Fitting a nanobody to a Tenacibaculum T9SS C-terminal target domain

A binding site made mostly of β-strands and loops poses a mixed chemical problem. Here hydrophobic side chains sit among lysines, arginines and glutamates, and a binder has to cover the former without stranding charges or backbone groups that water would otherwise satisfy. The target is a T9SS C-terminal target domain-containing protein from Tenacibaculum sp., possibly just one domain of it, and the binder is a 115-residue nanobody.

Target sequence: MNYLWPRILCALLLVTTIMCAQKNKTIKELGAKYNPFRIETKISFKSIRTQAVTLSVINILGKSILIDKITAHKGMNSIAFKHNILSPGMYLYAIETSKEVLSKRFVIK

Starting nanobody: QVQLVESGGGLVQAGGSLRLSCAASGFTFKNILMAWYRQAPGKEREWVAAIFTGVDYTKYADSVKGRFTISRDNAKNTVYLQMNSLKPEDTAVYYCYVNDDDEYWGQGTQVTVSA

This is the structural model for those sequences.
């Protein structure tokens, strides 16, 4: 019953697909925390539900540095990887669920 | 301003093929995620294929692996989705998506696969 009202609202004559896509987001606050005084970088995100998540970290040449699959819990999640063995430079990371794919960049100095 | 224009949708019989195109403008075509999503009637929108424009890295949803191929032509700022061995379950509106700090969506192109 409650699930019909949000769908009806999304069907209003507004030329914005963004609102329907935003209502479907389950991964939020995606970010990377780099600390030069530690050996690990943490990728953090908030999940609105328990779900399978795949993290990919890729260098600028397209090589996978890390592929990690976890079961994210509801709330804040983090995945750590060692950055002290990586060359300085830009890196890309992506979070995948069954429904979504998101990415951001981070820099190792 | 970012603009995404999809084309190439249509009606096709099961086992057939279609090629979708997404022409993109209004951003630097480098080091960003582009993807194809689809939404079938009564279902949530879901990603099917993703590509980084600046590196050779592609990903596919399990339901389309081996049948769909995402590719790019950076000179034309265009991403393609080659869809082979189409099934009725692939019937959906297909959306082009860009994730470059913000998220941008195309208007969608209908793909209909008949039995």
């Amino acid at each position: 019953m409650n699930y019909l009202w949000p769908r009806i609202l999304c069907a209003l004559l507004l030329v914005t697909t963004i609102m329907c896509a935003q209502k479907n987001k389950t991964i939020k606050e995606l970010g990377a925390k780099y600390n030069p005084f530690r050996i690990e970088t943490k990728i953090s995100f908030k999940s609105i539900r328990t779900q399978a998540v795949t993290l990919s970290v890729i260098n600028i040449l397209g090589k996978s540095i890390l592929i990690d699959k976890i079961t994210a819990h509801k709330g804040m999640n983090s995945i750590a990887f060692k950055h002290n063995i990586l060359s300085p430079g830009m890196y890309l990371y992506a979070i995948e669920t069954s429904k979504e794919v998101l990415s951001k960049r981070f820099v190792i100095k | 301003q970012v603009q995404l224009v999809e084309s190439g949708g249509g009606l096709v019989q099961a086992g057939g093929s279609l090629r979708l195109s997404c022409a993109a403008s209004g951003f630097t075509f480098k080091n960003i995620l582009m993807a194809w999503y689809r939404q079938a009637p009564g279902k949530e929108r879901e990603w099917v294929a993703a590509i980084f424009t600046g590196v050779d890295y592609t990903k596919y949803a399990d339901s389309v692996k081996g049948r769909f191929t995402i590719s790019r032509d950076n000179a034309k700022n265009t991403v393609y989705l080659q869809m082979n061995s189409l099934k009725p379950e692939d019937t959906a509106v297909y959306y082009c998506y860009v994730n470059d700090d913000d998220e941008y969506w195309g208007q969608g192109t209908q793909v209909t696969v008949s039995a």

All structures and binding changes here are computed predictions, not experimental observations. Residues are numbered sequentially along each chain, without an antibody numbering scheme. Each round mutates the template, meaning the best nanobody so far, and is judged against it.

At the outset, the nanobody's CDR1 and CDR3 lie along the target strand running from Val101 to Arg105, while CDR2 covers the target's Ile58, Leu92 and the Ile60–Gly62 loop. The framework also takes part, with Tyr37, Glu46 and Trp47 meeting the target's Glu96–Val101 turn.

Round 1. Asn99Ala and Asp101Tyr both alter CDR3, where Asn99 hydrogen-bonds to the backbone of target Ser103 and Asp101 grazes target Arg105. Predicted affinity decreases sharply, and the variant cannot be placed reliably on the target. Alanine has no way to keep the side-chain hydrogen bond, which may be the cause, though the bulky tyrosine could also be responsible.

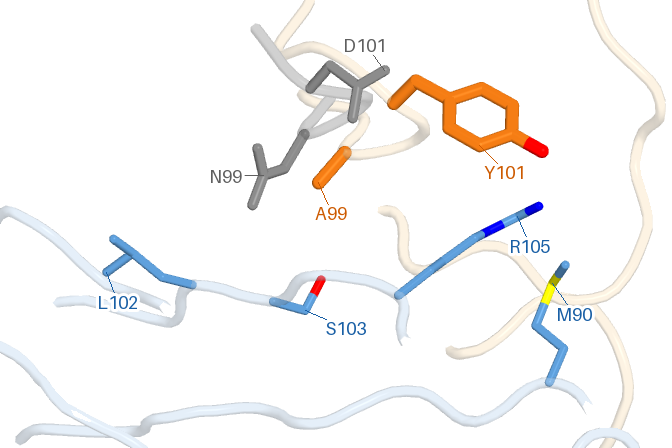
Asn99Ala and Asp101Tyr, with old side chains in gray, new ones in orange, and target Met90, Leu102, Ser103 and Arg105 in blue. In every panel, a dashed line is a polar contact in that particular model; the text follows the consensus of the predictions, so the two can differ.

Round 2. Phe52Asn replaces a CDR2 ring that rests against the target's Ile58, Leu92 and Ser103. The mutation is predicted to diminish binding greatly, leaving no dependable binding geometry. A small polar amide is probably poor cover for this largely hydrophobic patch.

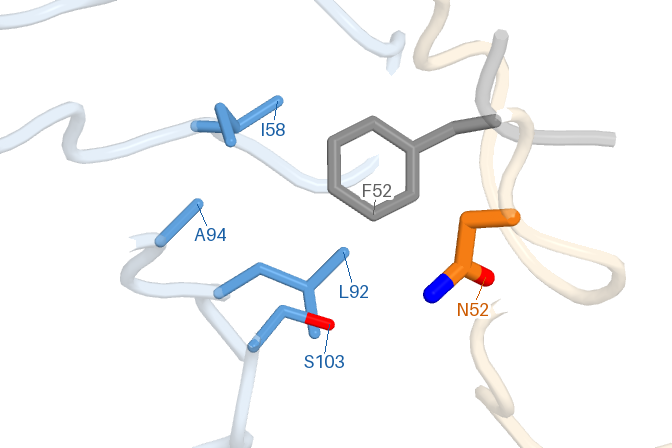
Phe52Asn with target Ile58, Leu92, Ala94 and Ser103.

Round 3. Phe52Ile exchanges the same ring, with its contacts to target Ile58, Leu92 and Ser103, for a branched aliphatic side chain. Predicted affinity increases, and this variant becomes the template. Ile52 touches only Leu92. The binder's Tyr57 switches its hydrogen bond from target Ser56 to Glu96, while its Leu33 and Tyr37 give up some packing. The contacts alone do not explain the gain; perhaps a compact hydrophobe lets CDR2 settle more comfortably.

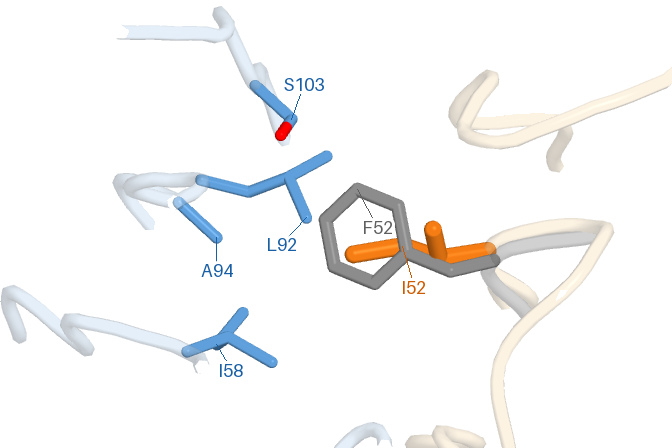
Phe52Ile with target Ile58, Leu92, Ala94 and Ser103.

Round 4. Glu103Arg reverses the charge of a CDR3 residue that forms a salt bridge with target Lys25. Predicted affinity decreases, so the glutamate stays. The arginine finds a salt bridge to target Glu100 and a hydrogen bond to the backbone of target Ile27, but it also puts a positive charge beside Lys25. The binder's Glu46 and Trp47 lose interactions with target Lys99, although its Glu44 picks up a salt bridge there. The repulsion and this rearrangement likely outweigh the new bonds.

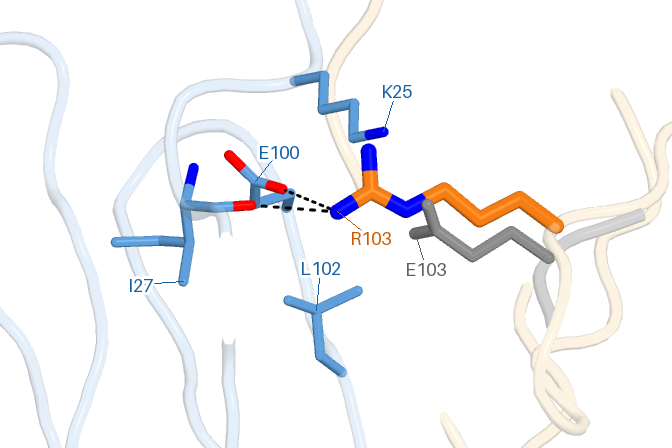
Glu103Arg with target Lys25, Ile27, Glu100 and Leu102.

Round 5. Leu33Asp comes with Asp56Ile. In CDR1, Leu33 lies against the target's Val101 and Ser103, while Asp56 in CDR2 only brushes the target's Leu61 and Gly62. The pair is predicted to diminish binding severely, and no trustworthy complex emerges. Burying a carboxylate against a valine is the more obvious liability, but the effects are not separated.

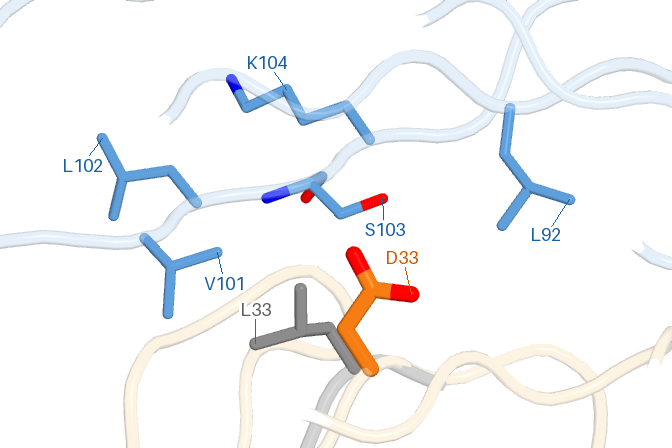
Leu33Asp, with the variant overlaid on the earlier design's pose, near target Leu92 and Val101–Lys104.

Round 6. Val55Ala and Tyr57His shrink two CDR2 side chains. Val55 contacts the target's Ile60 and Gly62; Tyr57 contacts its Ile58 and Gly62 and hydrogen-bonds to its Glu96. There is a large decrease in predicted affinity, and the nanobody's position becomes uncertain. Both mutations remove nonpolar surface, so CDR2 may no longer fill the space beside the target loop.

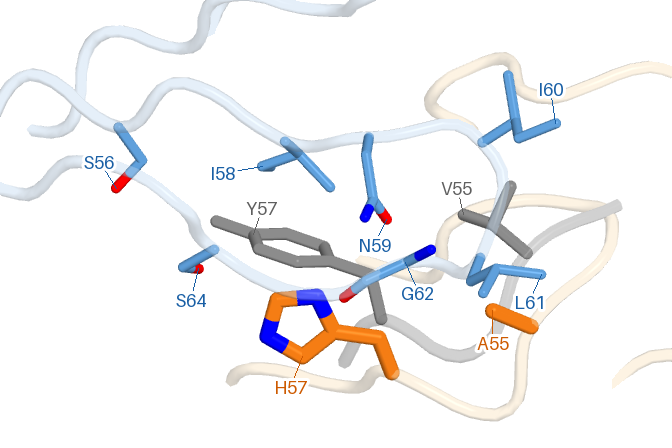
Tyr57His and Val55Ala with target Ser56, Ile58–Gly62 and Ser64.

Round 7. Val55Lys, on its own, changes the residue that sits against target Ile60 and Gly62. Predicted affinity decreases steeply, with no well-defined docking arrangement. This stretch of the target offers no acidic side chain, so a long, charged lysine probably pays for leaving water and gets little back.

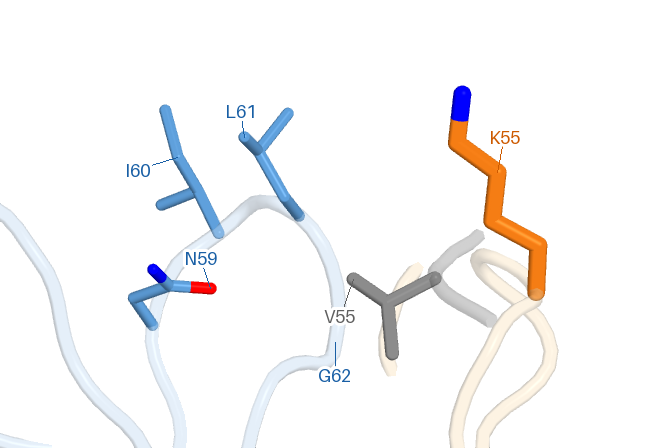
Val55Lys, with the variant superimposed on the earlier design's pose, beside target Asn59–Gly62.

Round 8. Asn99Asp keeps the shape of the side chain that hydrogen-bonds to the backbone of target Ser103 but turns its amide into a carboxylate. This small change is predicted to diminish binding substantially. Asp99 loses the bond and makes only glancing contact with Ser103, and the binder's Glu103 no longer packs against target Lys25. Asparagine can donate a hydrogen bond and ionized aspartate cannot, which suggests that the target backbone needs a donor here.

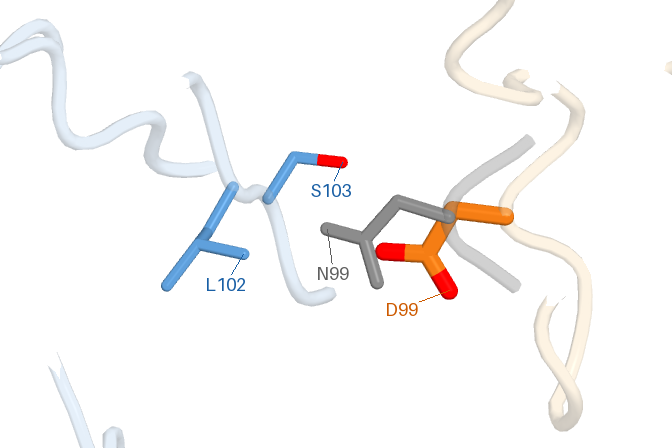
Asn99Asp with target Leu102 and Ser103.

Round 9. Tyr57Gly removes the ring that touches target Ile58 and Gly62 and bonds to target Glu96. Alongside it, Tyr97Phe takes the hydroxyl from a CDR3 residue that skims the target's Val101 and Leu102. Predicted affinity decreases greatly, and the complex cannot be modelled with confidence. The glycine is the likelier cause, since it both removes packing and makes the loop more flexible.

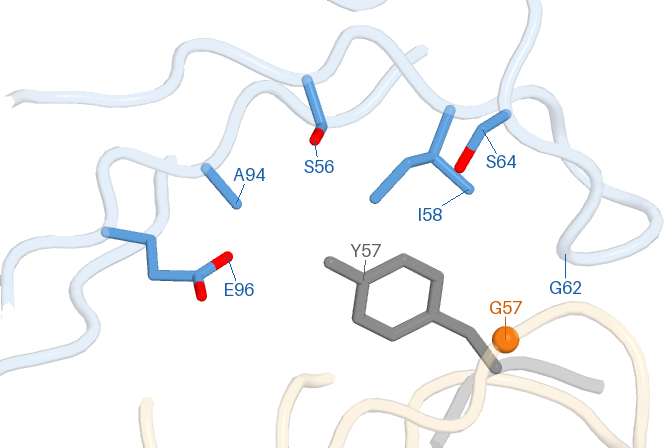
Tyr57Gly with target Ser56, Ile58, Gly62, Ser64, Ala94 and Glu96.

Round 10. Asn31Asp and Asp101Gly affect two partners of target Arg105. Asn31 makes a hydrogen bond to it through the backbone, and in the current template Asp101 forms a salt bridge with it. Together they are predicted to diminish binding markedly, and no clear binding mode remains. An acid in CDR1 apparently cannot stand in for the one lost from CDR3, perhaps because it also lies near the target's hydrophobic Met90 and Leu92.

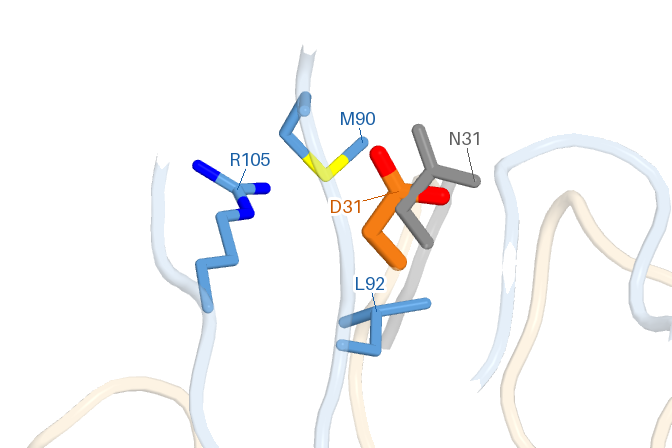
Asn31Asp with target Met90, Leu92 and Arg105.

Round 11. Ile52Thr and Asp101Thr put threonines in place of the contact with target Leu92 and the salt bridge to target Arg105. Predicted affinity again decreases by a wide margin, with the orientation left unresolved. Threonine keeps isoleucine's branching but is smaller and more polar. The result fits a need for a hydrophobe at binder position 52, though the lost charge may matter too.

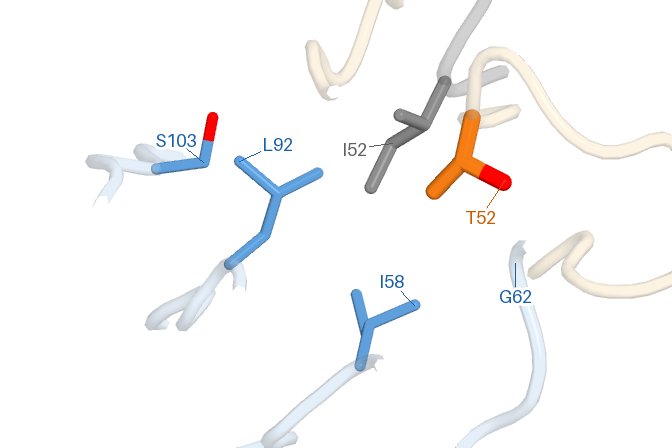
Ile52Thr with target Ile58, Gly62, Leu92 and Ser103.

Round 12. Leu33Phe enlarges the residue lying on target Val101 and Ser103, while Asn99Asp again alters the hydrogen-bond partner of the Ser103 backbone. The combination is predicted to diminish binding strongly and yields no reliable structure of the complex. Asn99Asp is already costly alone, so we learn only that phenylalanine does not rescue it.

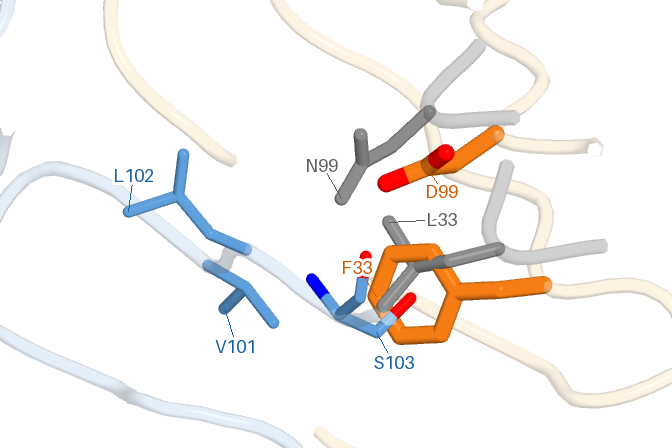
Leu33Phe and Asn99Asp with target Val101, Leu102 and Ser103.

Round 13. Asn31Tyr and Asn99Gln enlarge the asparagines that hydrogen-bond to target Arg105 and Ser103, respectively. They are predicted to boost binding, and both enter the template. Tyr31 keeps the backbone bond and lays its ring against the target's Met90 and Arg105. Gln99 retains the bond to the Ser103 backbone and also reaches target Leu102. Adding packing while preserving hydrogen bonds is the likely benefit, though neither mutation can be credited alone.

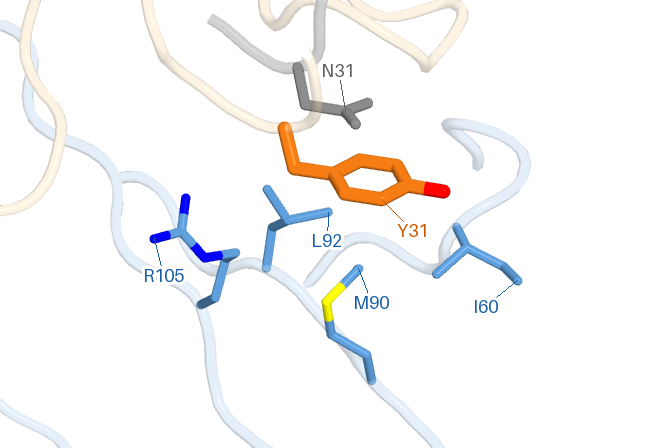
Asn31Tyr with target Ile60, Met90, Leu92 and Arg105.

Round 14. Lys59Asn shortens a CDR2 residue that lies against target Glu96, and Gln99Val replaces the amide that touches target Leu102 and bonds to the Ser103 backbone. The result is a large decrease in predicted affinity. Asn59 does hydrogen-bond to Glu96, but Val99 makes only faint contact with Ser103, and the binder's Glu44 loses its packing against target Lys99. The missing donor at binder position 99 is again a plausible cause, possibly compounded by removing a positive charge beside Glu96.

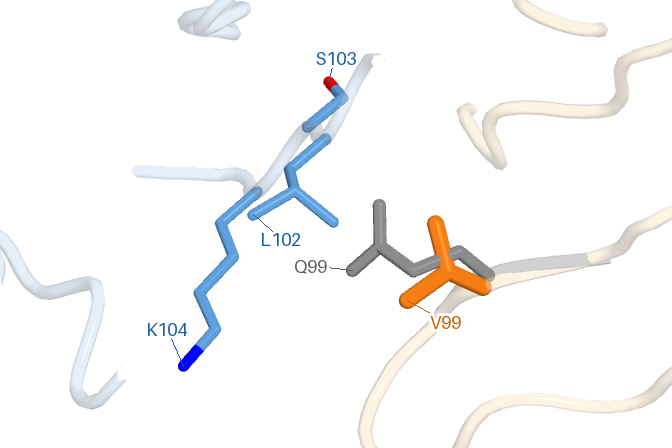
Gln99Val with target Leu102, Ser103 and Lys104.

Round 15. Tyr31Phe removes the hydroxyl from the ring resting on target Met90 and Arg105. Predicted affinity is essentially unchanged, and the template keeps its tyrosine. Phe31 makes the same contacts, including the backbone hydrogen bond to Arg105, so the hydroxyl appears dispensable.

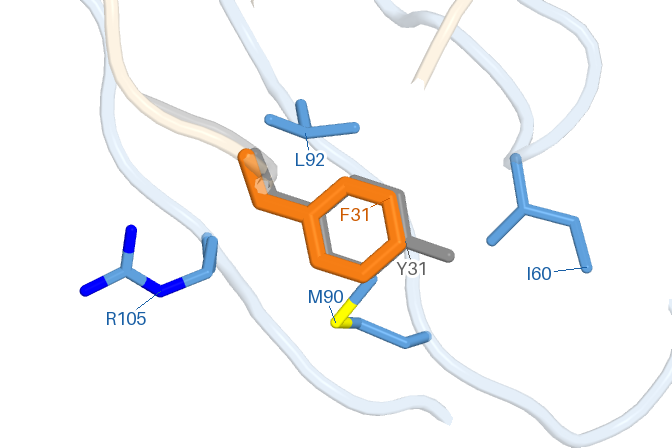
Tyr31Phe with target Ile60, Met90, Leu92 and Arg105.

Round 16. Leu33Ser puts a small polar side chain where leucine covers target Val101 and Ser103. This mutation alone is predicted to diminish binding greatly. Serine hardly reaches either residue, and the effects spread into the framework: Tyr37 loses its hydrogen bond to the backbone of target Val101, and Glu44 loses its contacts with target Arg49 and Lys99. The leucine's nonpolar bulk seems to help seat this whole face of the nanobody.

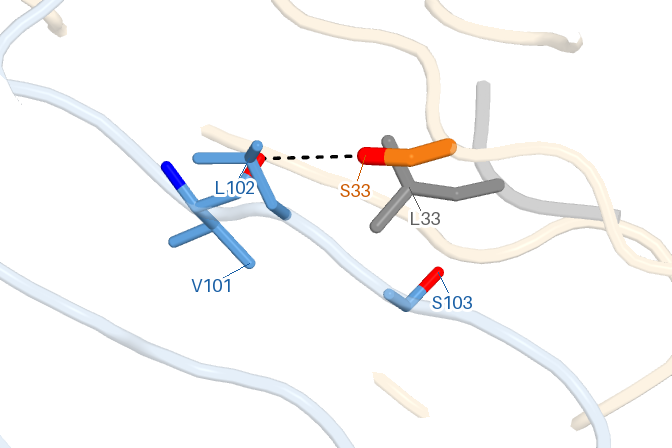
Leu33Ser with target Val101, Leu102 and Ser103.

Round 17. Ile32Ser and Asp100Gly change a CDR1 residue that lightly touches target Arg105 and a CDR3 residue that forms a salt bridge with it. Predicted affinity decreases. Neither new residue keeps a steady contact with the target. The binder's Tyr31 gains packing against target Ile60 and Leu92, and its Val55 against target Ile58, but its Ile52 loses Leu92 and other contacts loosen. The missing salt bridge is a reasonable explanation, although either mutation could also reshape its loop.

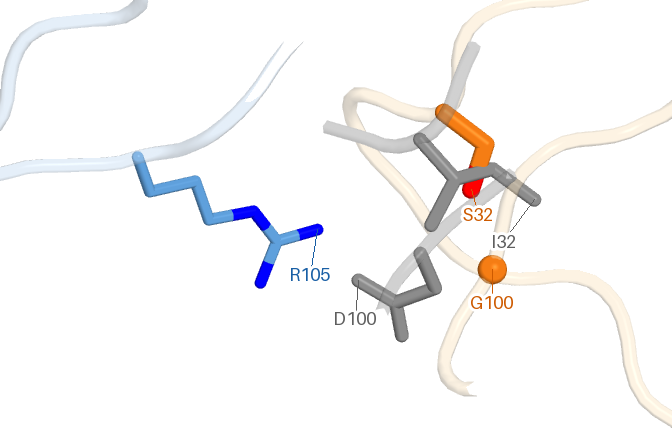
Asp100Gly and Ile32Ser with target Arg105.

Round 18. Val55Thr and Tyr57Trp return to CDR2, where Val55 touches target Ile60 and Gly62, and Tyr57 now touches target Ile58 and bonds to Glu96. Predicted affinity increases, and the pair is carried forward. Thr55, about the size of valine, keeps those contacts and adds target Leu61. Trp57 spans the target's Ile58, Gly62 and Ala94 and hydrogen-bonds to its Ser64 instead of Glu96. The binder's Asp56 gains a main-chain hydrogen bond with Leu61, while its Tyr31 and Leu33 reach target Ile60 and Leu102, respectively. A closer overall fit probably accounts for the gain, but the two contributions cannot be separated.

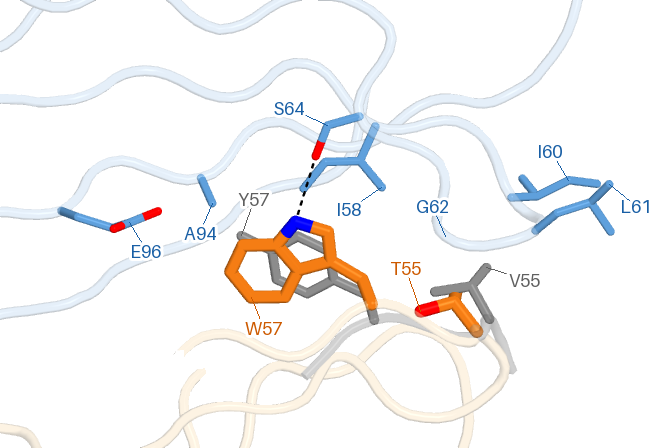
Tyr57Trp and Val55Thr with target Ile58, Ile60–Gly62, Ser64, Ala94 and Glu96.

Round 19. Asp56Phe swaps an acid for an aromatic ring at the residue whose backbone bonds to that of target Leu61. Predicted affinity holds about level, so the aspartate remains. Phe56 makes the same bond and adds no contact, suggesting that the main chain does the work here.

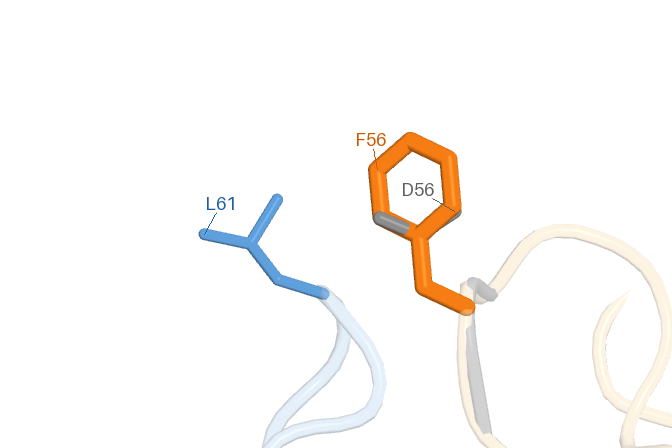
Asp56Phe with target Leu61.

The best design is the template from round 18, carrying Asn31Tyr, Phe52Ile, Val55Thr, Tyr57Trp and Asn99Gln. Its predicted affinity is far higher than that of the starting nanobody, and its interface is modelled with confidence.

Final nanobody: QVQLVESGGGLVQAGGSLRLSCAASGFTFKYILMAWYRQAPGKEREWVAAIITGTDWTKYADSVKGRFTISRDNAKNTVYLQMNSLKPEDTAVYYCYVQDDDEYWGQGTQVTVSA

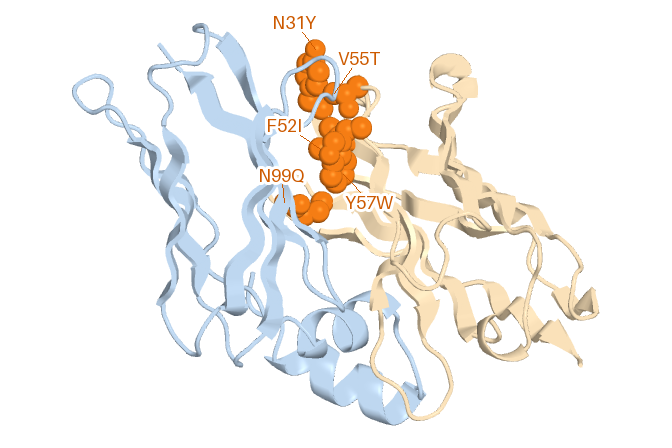
The whole final complex, with the target in pale blue, the binder in pale orange and side chains that differ from the start as orange spheres.

Along the target's Val101–Arg105 strand, the predictions favor leucine at binder position 33 and an amide at 99 that can donate a hydrogen bond to the Ser103 backbone. The best design pairs glutamine there with an aromatic ring at 31, where tyrosine and phenylalanine cover target Met90 about equally well. In CDR2 they favor isoleucine at 52 against target Leu92, and a valine-sized residue at 55 together with a large aromatic at 57, best as threonine and tryptophan. Position 56 accepts aspartate or phenylalanine.

Around this core, the predictions favor keeping the binder's Asp100 and Asp101 near target Arg105, its Glu103 opposite target Lys25, and its Lys59 beside target Glu96, although only Glu103 is tested alone. Framework residues Tyr37, Glu44, Glu46 and Trp47 hold the target's Glu96–Val101 turn but are never mutated, so their preferences are unknown. The changes to avoid are small polar residues at binder positions 33 and 52, lysine at 55, a smaller side chain at 57, loss of the donor at 99, and a positive charge facing target Lys25.